Editing a minibinder against Protein yippee-like

The target is Protein yippee-like, from Bilateria, possibly a single domain of it: MGRIFLDHIGGTRLFSCANCDTILTNRSELISTRFTGATGRAFLFNKVVNLQYSEVQDRVMLTGRHMVRDVSCKNCSSKLGWIYEFATEDSQRYKEGRVILERALVRESEGFEEHVPSDNS

The starting binder is: GPAAEKREFEAMIREGQRMLREIPPGEYTLRMNAMDLIFSLDFAELMSPAERRKLRRHVREFRRMFRAYLRRLRAARAQ

Here is the predicted structure of the unmutated complex.
């Protein structure tokens, strides 16, 4: 399929773009199990693949000043959330490099690999 | 105590989720703040007492911001 480089990220529970089903990340990258359930929540991930990024934006949030980039699906350009690039407050630095994906914009599904420990190389 | 505080933060998360459902996608700044606060509240167990006090202030600030949004919405609908 020799198009835009798409990273492979395996696992038993996958998160994909709700619009085009491009695989974005998996449950092992989900930073907190407390992001499960309930409409309107966003997911926080340590690593997400297959994104394209906006220019950096200076956002003054209630929690402090941040530099963020909007993230979109690399395949279909649908907006998905944002990445925290920089936080000015020391107490907020735990966010840096981490990606918020809006729950409504992603689909959670069972992975296609039924025995997880298998080497896929 | 710790259990009561955890329940309080969980109630704030549910409140934020309800508010987020009321905020259309075009209100990006308002939605971003709501999601950022829900994220922060979900991490409250790992914060110091001083950080948790700041977080409570941020929640109160967001409530004011959300009420102001609702007032603007009502004013716009009256025209």

Every structure and every effect on binding here is computed rather than measured, a judgment drawn from how a predicted interface scores.

What happens when the binder takes R21N+L37E+E51L, one edit in each helix?

Prediction: The variant is far inferior by the score to the starting design, our first reference. Binder R21 has no stable contact, L37 grazes target L62 and T63, and E51 rests against target S91. The variant cannot be placed reliably. Charge at position 37 may be costly, but the edits cannot be separated.

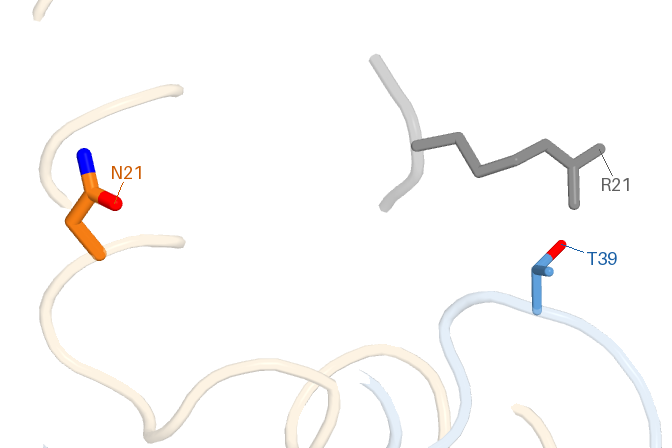
R21N near target T39, overlaid on the reference pose, with the old side chain gray, the new one orange and the target blue. Each close-up shows one of several predicted models, with close polar atoms joined by dashes; only those that persist from model to model count as bonds in the text.

How does Q17Y+M32S fare?

Prediction: It is expected to bind worse, and its position is uncertain. Binder Q17 has no consistent partner, while M32, on helix 2, lies against target R59. Serine may be too short to replace that packing, though the bulky tyrosine could also contribute.

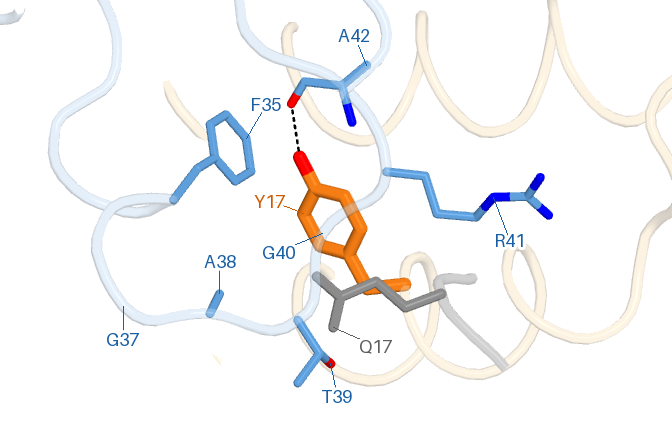
Q17Y beside target F35 and G37 through A42.

What about Y28Q+E61W+F62I?

Prediction: This variant is inferior by the score. In the reference, binder Y28 brushes target R59, and E61 and F62 on helix 3 meet target L62. Reshaping the surface around that leucine may spoil the fit, but there is no dependable pose to check.

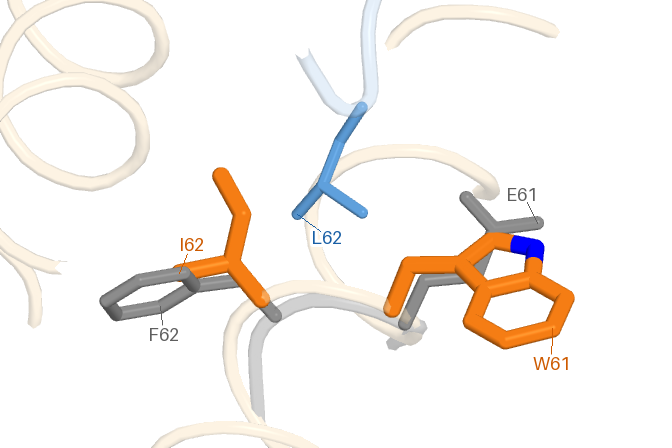
F62I and E61W around target L62, overlaid on the reference pose.

Does replacing two acids, D42H+E51R, matter?

Prediction: Modelled binding is about unchanged, so the reference stays. Binder H42 keeps the hydrogen bond to target S32 but trades the R34 salt bridge for packing against F35, and R51 only skims target S91. Binder E10 loses its R34 bridge too, while Q17, R31 and M35 gain contacts along target T36 to A38. Gains and losses may cancel.

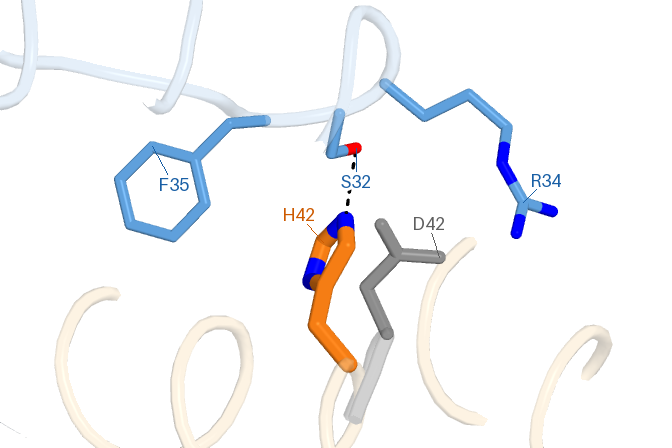
D42H with target S32, R34 and F35.

Where does K6Q+H58Y+E61F lead?

Prediction: To worse predicted binding, with no trustworthy placement. Binder K6 has no lasting contact, but H58 hydrogen-bonds to the backbone of target L62 and touches L62 and T63. With E61 also against L62, two larger rings may crowd this target loop.

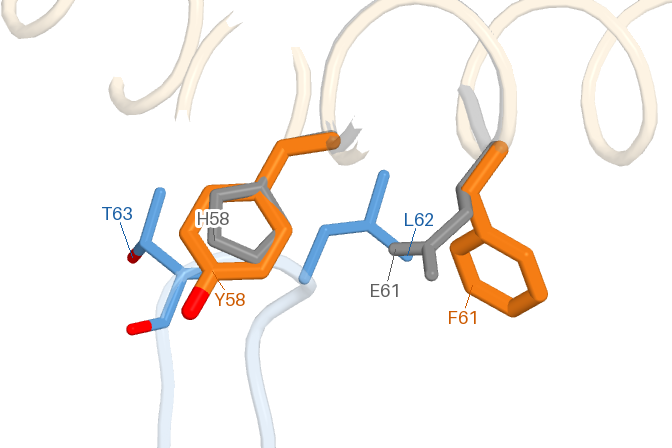
H58Y and E61F near target L62 and T63, overlaid on the reference pose.

What would you expect from M32V+F39Q, both on helix 2?

Prediction: The variant is predicted to bind worse, and its pose is unresolved. Binder F39 nestles among target F35, L44, Y84, Y94 and K95, a largely hydrophobic pocket that polar glutamine probably fills poorly. Valine may also forfeit the reach of binder M32 to target R59.

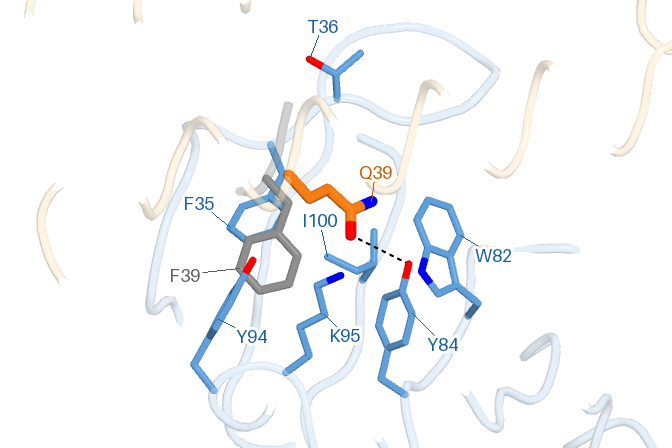
F39Q among target F35, Y84, Y94 and K95.

And R31I+E61R?

Prediction: This variant is far superior by the score and becomes the reference. Binder R31 has no steady partner, whereas I31 lightly touches target R41; R61 lies against target L62, as E61 does. Binder M35 gains packing with target R41, and I38 with target F35. Removing a positive charge near R41 plausibly helps, although neither edit is tested alone.

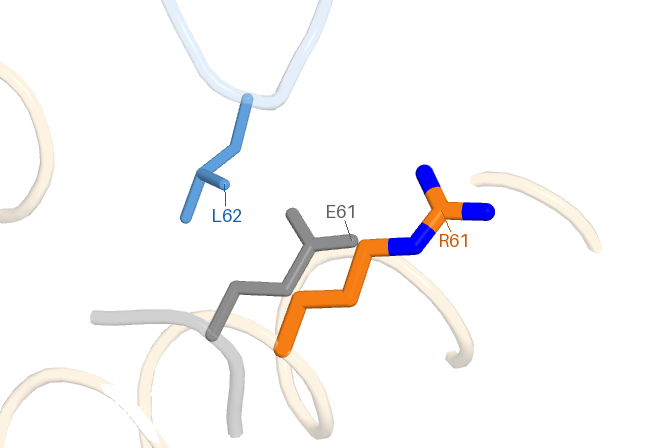
E61R beside target L62.

How does E10Q+I13Y+F62L compare?

Prediction: It is predicted to bind far worse, with no reliable pose. On binder helix 1, E10 forms a salt bridge with target R34 and I13 leans on the same arginine; F62 meets target L62. Glutamine cannot supply the charge, and the other edits may disturb packing.

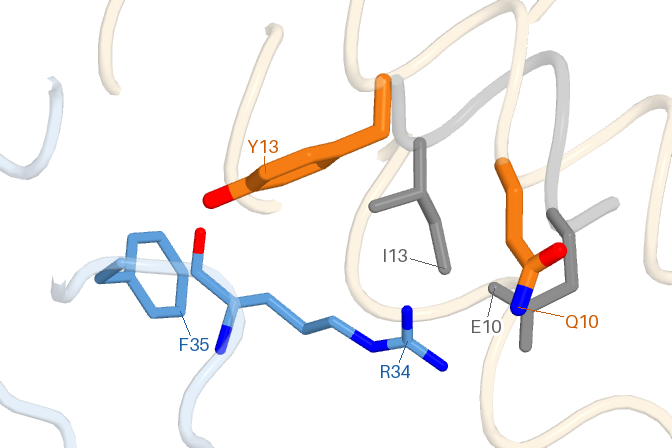
I13Y and E10Q near target R34 and F35, overlaid on the reference pose.

What follows from E10S+M32Y+M65V?

Prediction: A design far inferior by the score, whose contacts cannot be assigned. Serine removes the charge paired with target R34. Binder M32 now fits against target R59 and W82, and M65 against L62; a rigid ring and a short branched chain may imitate these flexible methionines badly.

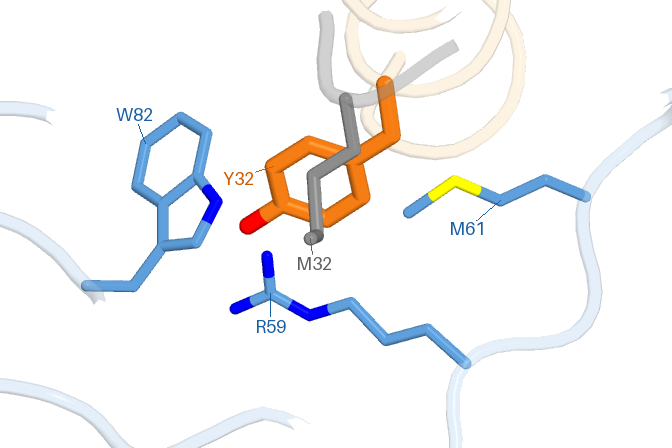
M32Y with target R59, M61 and W82.

What does T29D+F43Y do on helix 2?

Prediction: The variant is roughly level by the score and is not kept. Binder T29 lacks a regular contact, and D29 only just reaches target R59. Y43 retains the packing of F43 against target Y94 but loses target I31. Meanwhile, binder I31 settles against target R41.

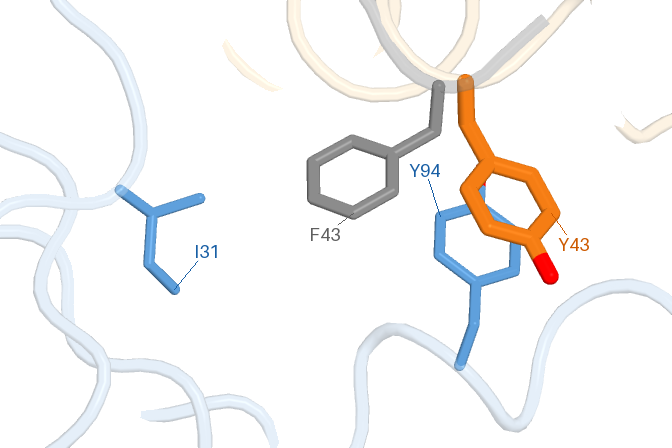
F43Y with target I31 and Y94.

Suppose the edits are E10W+D36F+I38E: what then?

Prediction: Expected binding is far worse, and no clear pose emerges. Binder D36 hydrogen-bonds to target T63 and Y84 and pairs with K95, polar interactions that phenylalanine cannot reproduce. The other edits remove an acid facing target R34 and put charge where I38 meets target F35. Any could be responsible.

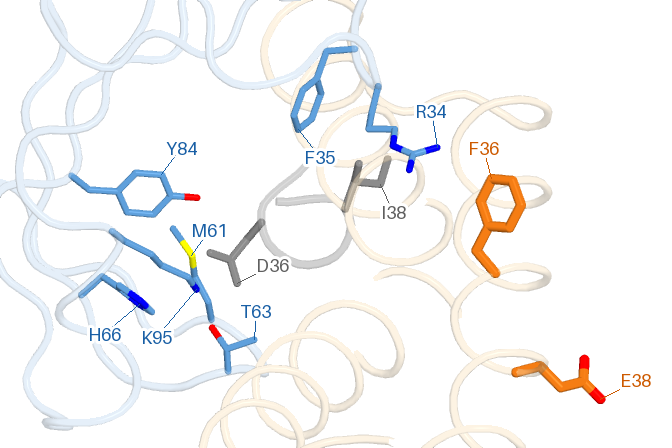
D36F and I38E near target F35, T63, Y84 and K95, overlaid on the reference pose.

Which way does R21Y+H58M go?

Prediction: It is far inferior by the score, with an uncertain placement. Binder R21 now rests against target T39, where tyrosine may fit poorly. Methionine cannot mimic the hydrogen bond from H58 to the target L62 backbone, but this pair does not show that the bond matters.

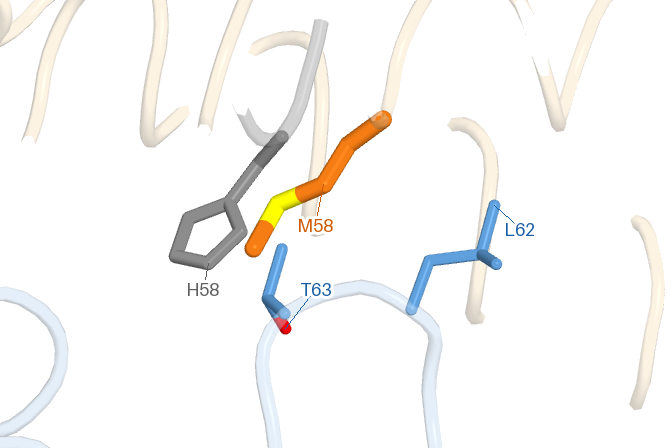
H58M beside target L62 and T63.

What of P25A+F43Y?

Prediction: The variant is predicted to bind far worse and cannot be positioned with confidence. Binder P25 merely grazes target R41, and F43Y, facing target Y94, is tolerated alongside T29D, so contacts explain little. Perhaps proline braces the loop before helix 2.

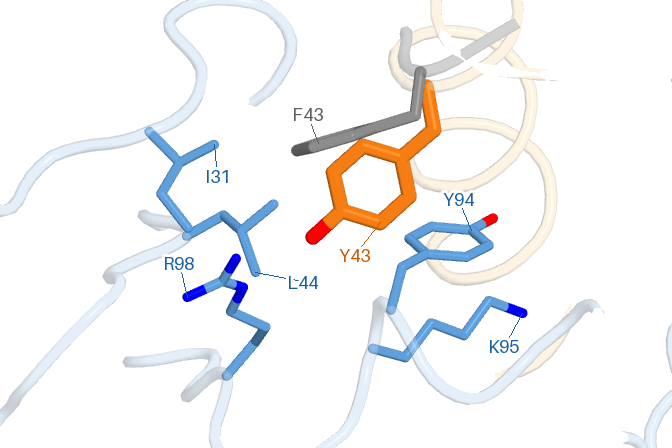
F43Y near target I31, L44 and Y94, overlaid on the reference pose.

How about T29D+F43Y+H58A?

Prediction: This variant is predicted to bind better and is the new reference. Binder A58 still touches target L62 but gives up the hydrogen bond and the T63 contact, while L37 gains packing against target T63. Binder D29 forms a salt bridge with target R59, Y43 meets Y94, and I31 meets R41. Since T29D+F43Y alone is neutral, H58A appears decisive in this combination, perhaps because a small side chain lets its neighbours settle.

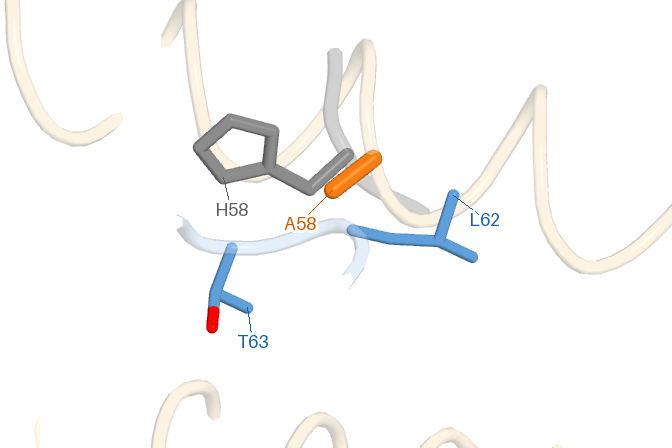
H58A beside target L62 and T63.

What comes of making helix 2 more polar with Y28E+M35Q?

Prediction: The result is superior by the score, and both edits join the reference. Unlike the unengaged Y28, binder E28 forms salt bridges with target R59 and K79. M35 contacts target F35, R41, A42, W82 and I100; Q35 keeps I100 and hydrogen-bonds to W82 and E102. Binder Q17 and R21 gain hydrogen bonds to target T39, while I13 and L37 lose their packing. Well-matched polar partners seem to outweigh the losses, though the credit cannot be divided.

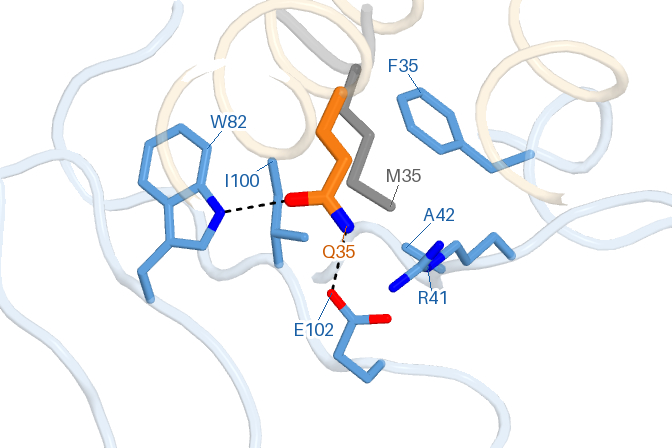
M35Q among target F35, R41, A42, W82, I100 and E102.

And L20Q+M32V+I38W?

Prediction: It is predicted to bind far worse. Binder Q20 keeps the contacts of L20 with target R41 and adds a hydrogen bond to its backbone. However, V32 retains only target M61, losing R59 and W82, and W38 loses the contact of I38 with target F35. Binder E28 and D29 both lose their bridges to target R59, suggesting that M32 may help position that arginine.

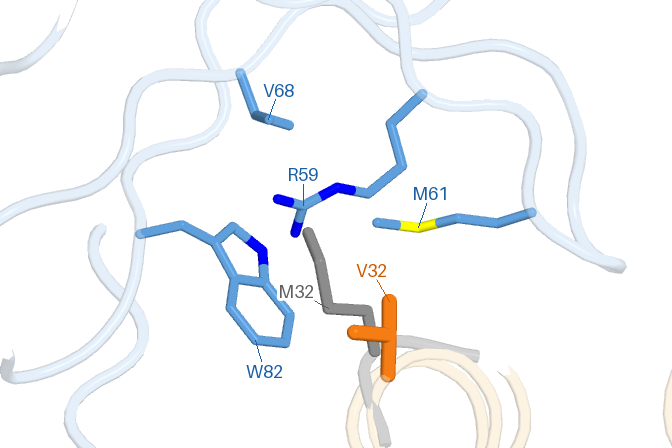
M32V with target R59, M61, V68 and W82.

The best design overall carries Y28E+T29D+R31I+M35Q+F43Y+H58A+E61R. It has a confidently modelled interface and is predicted to bind far better than the start.

Its sequence is: GPAAEKREFEAMIREGQRMLREIPPGEEDLIMNAQDLIFSLDYAELMSPAERRKLRRAVRRFRRMFRAYLRRLRAARAQ

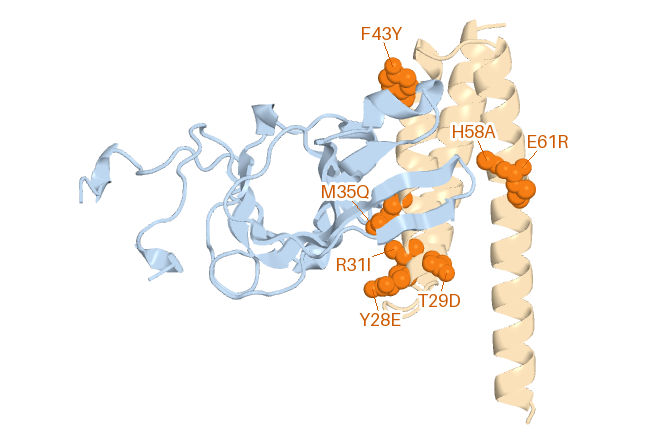
The final complex, with the target pale blue, the binder pale orange and the side chains that differ from the start as orange spheres.

So what does this target want? The predictions favor an interface carried by binder helix 2: acids at 28 and 29 facing target R59, a long flexible M32, a glutamine at 35 bonding to target W82 and E102, D36 engaging target T63, Y84 and K95, and aromatic F39 in the hydrophobic pocket. Isoleucines at binder 31 and 38 suit target R41 and F35, and phenylalanine or tyrosine at 43 can meet target Y94.

On the flanks, they favor acidic E10 retained on helix 1, P25 in the loop, and a small residue at binder 58, with R61, F62 and M65 around target L62. They disfavor variants that replace M32, strip the charge from D36, make F39 polar, put acids at 37 or 38, or add large rings at 38, 58 or 61. Those warnings come from combined edits, so each remains an inference.